# A nanobody against odorant binding protein 19 of Harmonia axyridis

The nanobody covers a largely helical surface of odorant binding protein 19 from the ladybird *Harmonia axyridis*, where exposed methionine and aromatic side chains lie among polar and charged ones. All structures and outcomes here are computed, with each effect judged by comparing predicted interfaces rather than by measurement.

Target sequence: MKIVLVILLVASVWTGSKGYTSDEWKDFMRNLEAECQKETGVEYAKVLKAKEDESIDKSDKLLLKFVYCVSKTAGFVDDETNLNRDTMKMHLQNFGVSDDDLTKSFQVCSKKTETDIQIQVALFYECFHRYLPLKMKNN

Starting nanobody: QVQLVESGGALVQPGGSLRLSCAASGFTVRDLLKRWYRQAPGKEREWVAGMLPKTSLPSYEDSVKGRFTISRDDARNTVYLQMNSLKPEDTAVYYCNVWYRRDYWGQGTQVTVSS

Predicted complex (target, then binder):
């Protein structure tokens, strides 16, 4: 039931394409998260809690490293916290997010307010996750 | 060691078709985020199409959706861009790109659509 919130980051996909399956994207992200969990040593329970809360505990250093690892490996950010709109579009198109919605989310969520890279990436994650779910929930 | 080599760019009439190829060495393209970009004279490079790692999930810029198709051949370690219904606005240098914690770029191949 609360798993719907994870779907909002991954968005509902409607293209009619046979290559668009939520299972295929879920498997990709699951493997990516497993790789990052192994790399950082974060406890899986902390990751699940963050997904349920739609919030990243900024005092949890391993969780911050995990979110950063996932964001970089997926191609959402570079080493300087620059967001990659093209890559975000690629991920979100598989879930029916329009170009207009992506553009609006960038206008709201792309401002840098922190000098700590891992904190800034966590703020990006929280903003995009919350903003996009609101649009999807009302459908 | 890592190389991406594009080919297939040509001069073609409006309404024509081309298939671009991007042959890769030094890594397995199936496992990487793979993209096509293009850059027209005097313009910034723009994203055209992409495919998520280890999947068949394609994505397209709106102006090419329905006309262009990204695909891959894992046995040849090659990414393709099939371009149909070409328009003069599609004239550009086309670049292959893969992402693994940083960008890796090919040299580009010229596509010219002109009557």
């Amino acid at each position: 039931m609360k798993i719907v919130l994870v779907i909002l980051l991954v968005a509902s996909v409607w293209t009619g394409s046979k290559g668009y399956t939520s299972d295929e994207w879920k498997d990709f992200m699951r493997n990516l998260e497993a790789e990052c969990q192994k790399e950082t040593g974060v406890e899986y329970a902390k990751v699940l809690k963050a997904k349920e809360d739609e919030s990243i505990d900024k005092s949890d250093k391993l969780l911050l490293k995990f979110v950063y690892c996932v964001s970089k490996t997926a191609g959402f950010v570079d080493d300087e916290t620059n967001l990659n709109r093209d890559t975000m579009k690629m991920h979100l198109q598989n879930f029916g997010v329009s170009d207009d919605d992506l553009t609006k989310s960038f206008q709201v969520c792309s401002k840098k307010t922190e000098t700590d890279i891992q904190i800034q990436v966590a703020l990006f994650y929280e903003c995009f996750h919350r903003y996009l779910p609101l649009k999807m929930k009302n459908n | 060691q890592v190389q991406l080599v594009e080919s297939g760019g040509a001069l073609v009439q409006p309404g024509g078709s081309l298939r671009l190829s991007c042959a890769a060495s030094g890594f397995t393209v199936r496992d990487l985020l793979k993209r096509w970009y293009r850059q027209a004279p005097g313009k910034e490079r723009e994203w055209v199409a992409g495919m998520l790692p280890k999947t068949s999930l394609p994505s397209y810029e709106d102006s090419v959706k329905g006309r262009f198709t990204i695909s891959r051949d894992d046995a040849r370690n090659t990414v393709y861009l099939q371009m149909n219904s070409l328009k003069p606005e599609d004239t550009a240098v086309y670049y292959c790109n893969v992402w693994y914690r940083r960008d890796y770029w090919g040299q580009g191949t010229q596509v010219t659509v002109s009557s």

Numbering runs sequentially along each chain, without an antibody scheme. Replacements are always in the nanobody, and target residues are identified as such. Each design is compared with the baseline, the best design up to that point.

## The CDR2 and CDR3 contacts

The first design combines Leu57 to His in CDR2 with Arg101 to Asn in CDR3, and is expected to be a much weaker binder. In the baseline, Leu57 rests against target Tyr20, Glu24 and Trp25, while Arg101 forms a salt bridge with target Glu39. The pair removes an aliphatic side chain and a positive charge, but no reliable pose emerges to show which matters.

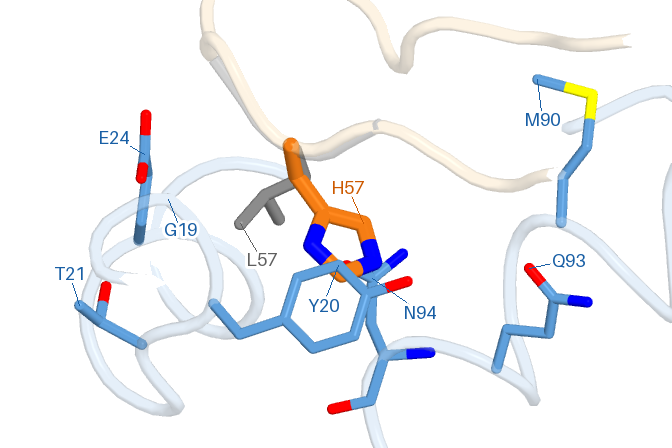
Leu57 to His, laid onto the baseline pose near target Tyr20 and Glu24, with the old side chain gray, the new one orange and target residues blue. These views use one predicted model apiece and draw its polar contacts as dashes; the discussion ignores those that don't recur across predictions.

Leu57 to Ile with Pro58 to Thr is expected to make little difference. Ile57 keeps target Glu24 and Trp25 and exchanges Tyr20 for Thr21, a modest shift for an equally hydrophobic isomer. Position 58 only grazes target Asn94 either way. The Arg101 salt bridge disappears without evident cost, and the baseline stays.

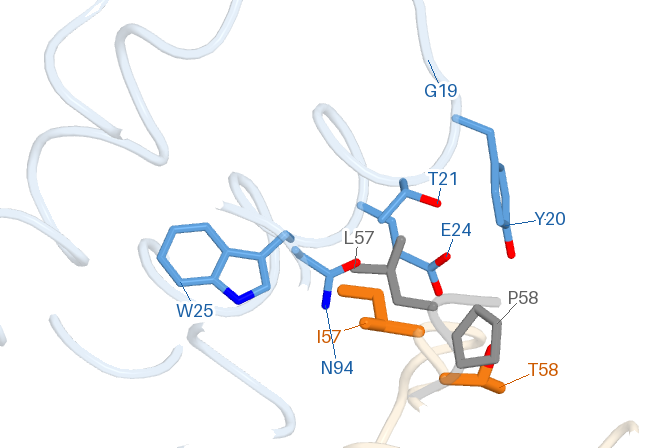
Leu57 to Ile and Pro58 to Thr near target Thr21, Glu24, Trp25 and Asn94.

Two CDR2 replacements, Thr55 to Gln and Ser59 to Trp, are expected to hurt greatly. Thr55 originally leans on target Glu24, and Ser59 lies against target Met90, hydrogen bonding to its backbone. The variant cannot be placed with confidence. An indole may be too bulky for so close an approach, although Gln55 could also contribute.

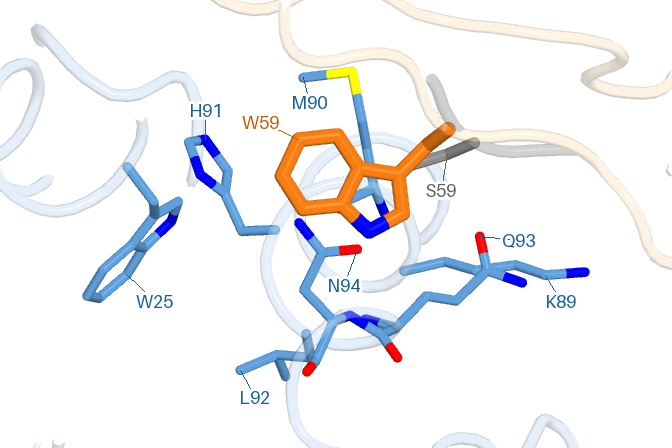
Ser59 to Trp near target Met90, His91 and Gln93.

Pairing Pro58 to Ile with Trp99 to Arg is expected to give a far weaker binder. Pro58 has little contact to lose, but Trp99 in CDR3 covers target Gly75 and Asp78 and hydrogen bonds to the backbone of target Lys72. A flexible cation may substitute poorly for that flat ring, though no dependable pose supports this inference.

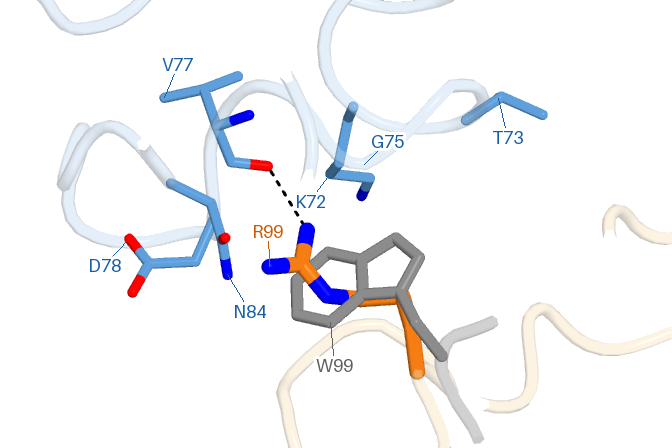
Trp99 to Arg near target Lys72, Gly75 and Asp78.

Leu52 to Gln with Ser59 to Gly, both in CDR2, is also expected to hurt badly. Leu52 normally packs against target Met90 and His91. Glutamine makes that contact polar while glycine removes the Ser59 hydroxyl, so two partners of target Met90 change at once, and the binding mode becomes uncertain.

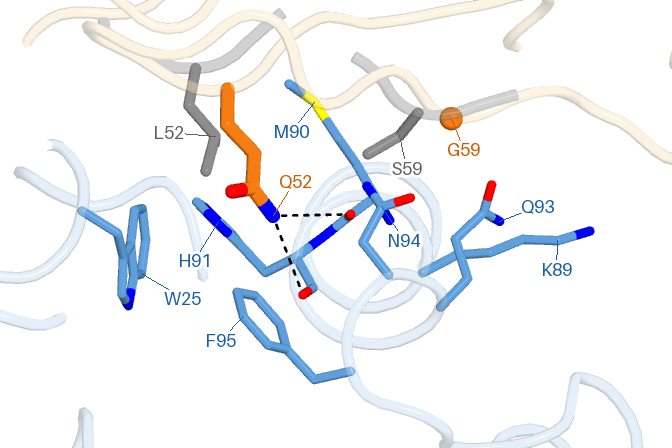
Leu52 to Gln and Ser59 to Gly near target Met90 and His91.

## CDR1 and CDR2 around target Met90

In CDR1, Leu33 to Ile with Lys34 to Thr is expected to produce a much stronger binder. Leu33 touches target Thr87 and Met90, whereas Ile33 touches Ala74 and Met90. Position 34 only brushes target Met90 before and after. Two β-branched residues might steady the local backbone, but the small contact change does not explain so large a gain. Both replacements enter the baseline.

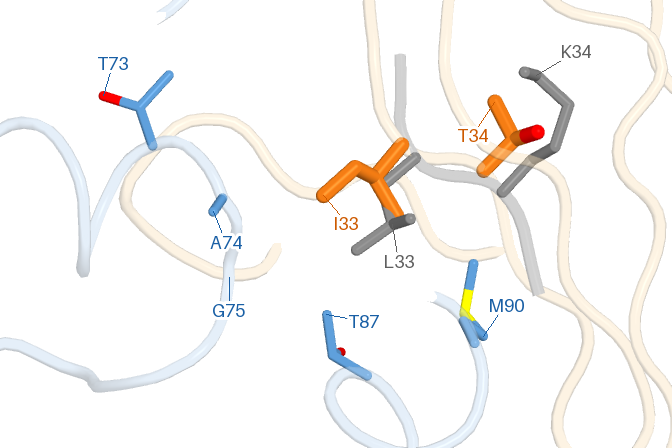
Leu33 to Ile and Lys34 to Thr near target Ala74, Thr87 and Met90.

Reverting Ile33 to Leu alongside Leu57 to Ser is expected to hurt. Position 33 moves from target Ala74 and Met90 to Phe28 and His91. Position 57 leaves target Thr21 and Trp25, meeting Tyr20 and hydrogen bonding to Glu24 instead. Leu52 loses target Met90 and His91, and Ser56 loses its bond to target Glu24. New contacts, including those of Leu52 and Ser59 with target Tyr20, apparently do not compensate.

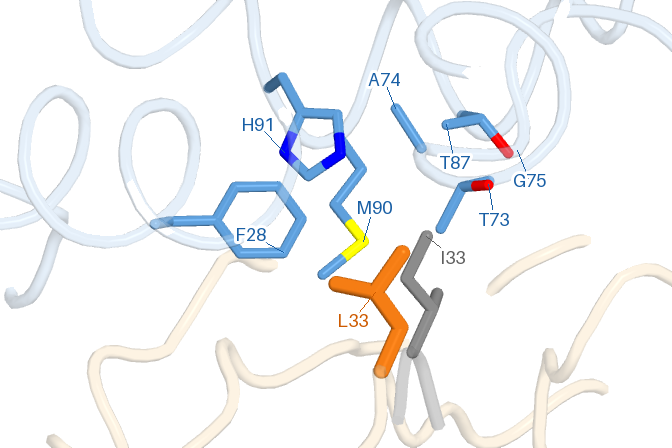
Ile33 to Leu near target Phe28, Ala74, Met90 and His91.

A much weaker binder is expected from Gly50 to Glu with Ser59 to Tyr. Both CDR2 positions are small in the baseline, where Gly50 just reaches target Met90 and Ser59 packs against it. A carboxylate and a large ring could crowd this nonpolar side chain, though the prediction yields no trustworthy pose.

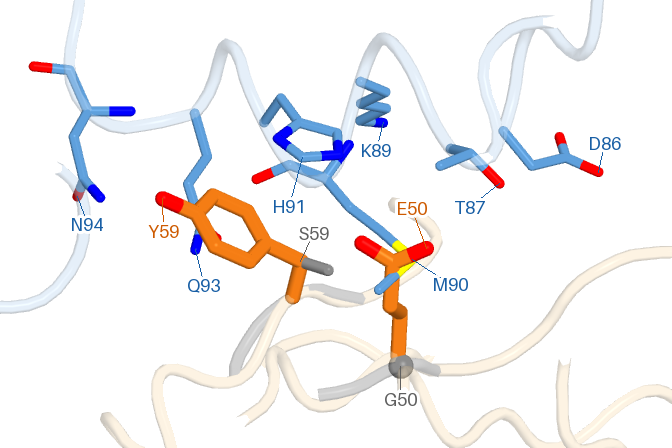
Ser59 to Tyr and Gly50 to Glu, laid onto the baseline pose near target Thr87, Met90 and Gln93.

## CDR3 and the loops beside it

In CDR3, Tyr100 to Phe with Arg101 to His is expected to leave binding about unchanged. Without its hydroxyl, position 100 loses a hydrogen bond to target Glu35. Arg101 bridges target Glu35 and Glu39, packs on Lys72 and bonds to Thr73, whereas His101 only skims target Lys72, Asp78 and Asp79. The pose shifts, and new contacts, such as a bond from Arg35 to target Asn84, may offset the losses. The baseline is retained.

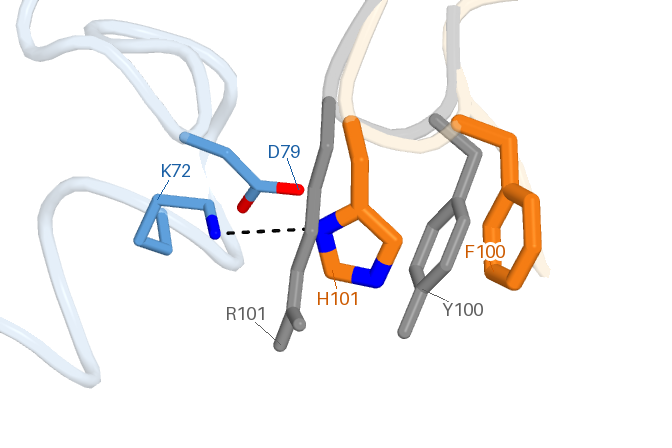
Arg101 to His and Tyr100 to Phe, with the old binder laid onto the new pose near target Lys72 and Asp79.

Gly50 to Asn with Leu52 to Phe, in CDR2, is expected to hurt severely. Baseline Leu52 fits against target Phe28, Met90 and His91, and Gly50 borders the same methionine. Phenylalanine preserves hydrophobicity, but both side chains grow. Crowding is a plausible reason why no convincing complex is predicted.

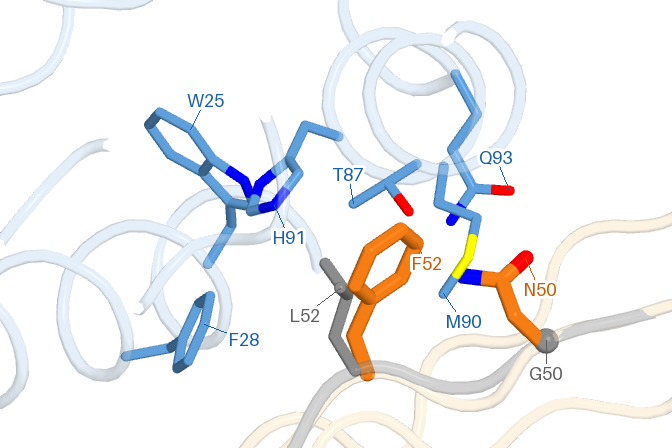
Leu52 to Phe and Gly50 to Asn, laid onto the baseline pose near target Phe28, Met90 and His91.

With Leu32 to Met in CDR1 and Trp99 to Tyr in CDR3, the nanobody is expected to be a stronger binder. Position 32 has no consistent target contact in either form. Tyr99 keeps the bond to the target Lys72 backbone and the packing on Gly75, while releasing Val77 and Asp78. Tyr100 gains target Thr73, and Ile33 loses target Ala74. The smaller ring may let CDR3 settle differently, but neither replacement is tested alone. Both join the baseline.

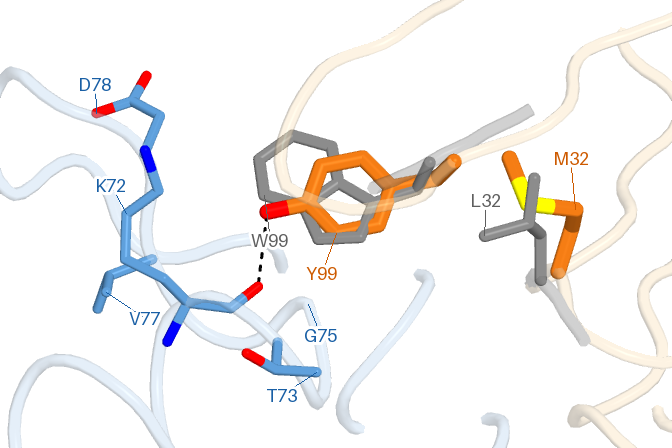
Trp99 to Tyr and Leu32 to Met near target Lys72, Thr73 and Gly75.

## The patch from target Trp25 to Gln93 and its margins

Leu52 to Gln with Ser59 to Val is expected to yield a far weaker binder. Baseline Ser59 now hydrogen bonds to target Gln93 as well as the Met90 backbone, and valine has no hydroxyl to offer. Gln52 again puts an amide where leucine meets target Met90 and His91. The pose is unresolved, and either loss could be responsible.

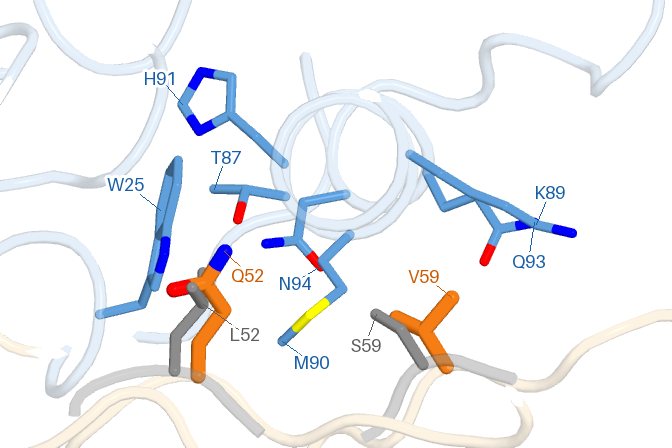
Leu52 to Gln and Ser59 to Val near target Met90, His91 and Gln93.

Together, Leu52 to Ala and Tyr99 to Phe are expected to hurt greatly. Alanine probably cannot span target Met90 and His91 as leucine does. Phenylalanine keeps a ring for target Gly75 but lacks the side-chain donor with which tyrosine or tryptophan can reach the target Lys72 backbone. No reliable pose distinguishes these explanations.

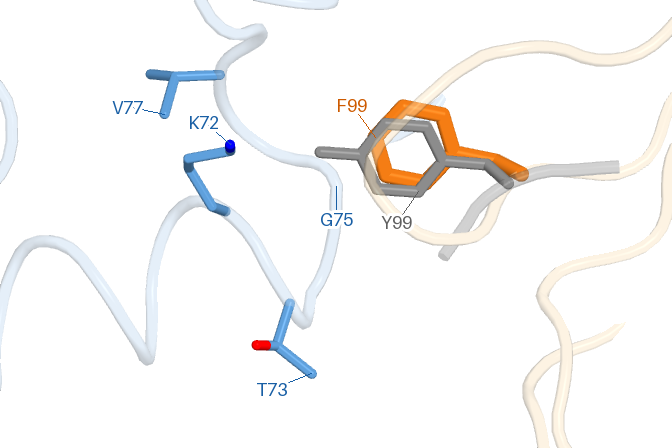
Tyr99 to Phe near target Lys72 and Gly75.

The design carrying Ile33 to Phe and Ser56 to Gly is expected to be a much weaker binder. Phe33 leaves target Met90 for Phe28, Ala74 and His91, and Gly56 loses both hydrogen bonds that the CDR2 serine makes to target Glu24. Leu52 also loses target His91, and Ser59 its bonds to target Met90 and Gln93. The larger ring may displace CDR2, or the glycine may loosen it.

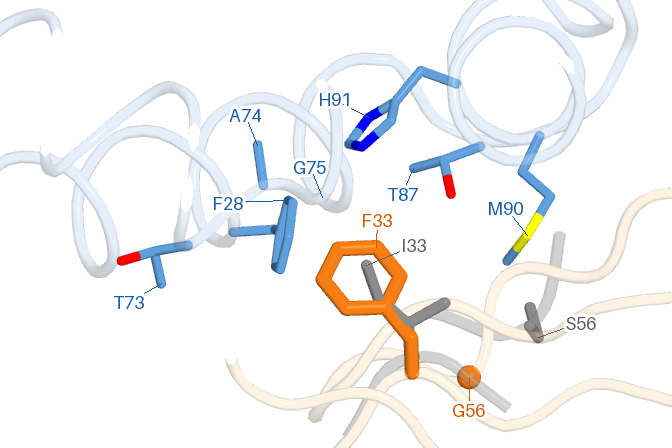
Ile33 to Phe and Ser56 to Gly, with target Phe28, Ala74, Met90 and His91.

Leu57 to Gly with Tyr99 to Trp is expected neither to help nor to hurt appreciably. Gly57 trades packing on target Trp25 and Asn94 for a backbone bond to target Gln93. Trp99 keeps target Lys72 and Gly75 and recovers Val77 and Asp78. Ile33 switches from target Met90 to Ala74, and Tyr60 gains a backbone bond to target Lys89, while Ser56 and Ser59 each lose a bond. These exchanges seem to balance, and the baseline stands.

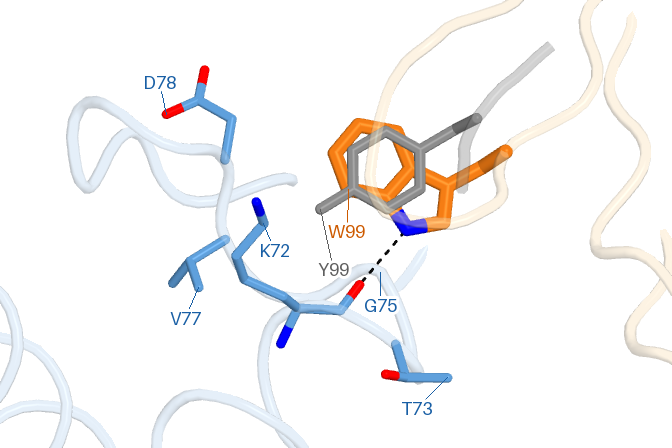
Tyr99 to Trp near target Lys72, Gly75, Val77 and Asp78.

Combining Leu52 to Ser with Leu57 to Tyr is expected to hurt severely. A short polar residue replaces the leucine against target Met90 and His91, and a large ring replaces the one against target Trp25 and Asn94. The variant has no well-defined pose. Lost packing at 52 would fit the earlier designs, but crowding at 57 remains possible.

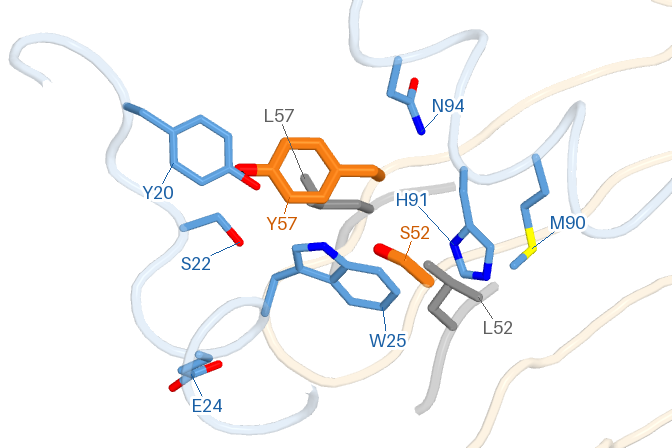
Leu57 to Tyr and Leu52 to Ser near target Trp25, Met90, His91 and Asn94.

## What the target wants from a binder

The best design carries Leu32 to Met, Leu33 to Ile, Lys34 to Thr and Trp99 to Tyr. Its interface is confidently predicted, and it is expected to be a much stronger binder than the starting nanobody.

Final nanobody: QVQLVESGGALVQPGGSLRLSCAASGFTVRDMITRWYRQAPGKEREWVAGMLPKTSLPSYEDSVKGRFTISRDDARNTVYLQMNSLKPEDTAVYYCNVYYRRDYWGQGTQVTVSS

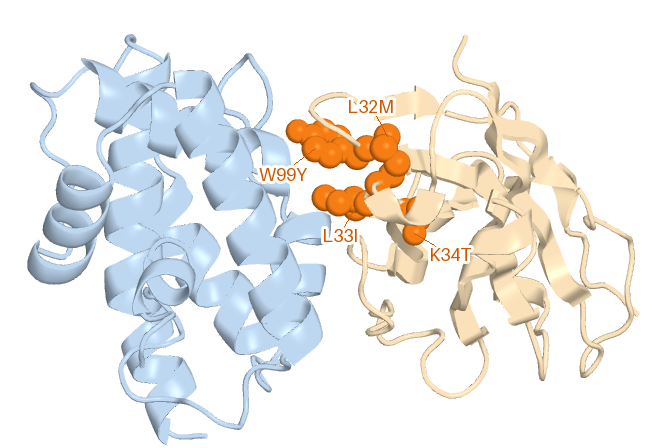
The whole final complex, with the target pale blue, the binder pale orange and the side chains that differ from the start as orange spheres.

The predictions favor close packing around target Met90, supplied by Ile33, Arg35, Trp47, Leu52 and Ser59. They prefer isoleucine at 33 together with threonine at 34, leucine at 52, a small hydroxyl at 59 and glycine at 50. Every design altering 50, 52 or 59 is expected to be far weaker, although each carries two replacements. Polar contacts surround this center: Arg35 with target Thr87, Tyr37 with target Asp86, Ser56 with target Glu24, Tyr60 with target Gln93 and Asp62 with target Lys89.

At 99, the predictions favor an aromatic hydrogen-bond donor, tyrosine or tryptophan, facing target Gly75 and the Lys72 backbone. Tyr100 and Arg101 complement the acidic target Glu35 and Glu39, yet can be exchanged together for phenylalanine and histidine at little expected cost. Position 57 accommodates leucine, isoleucine or glycine in the combinations tried. The changes to avoid are added bulk beside target Met90, departures from leucine at 52, and loss of the hydrogen-bonding side chains at 56, 59 and 99.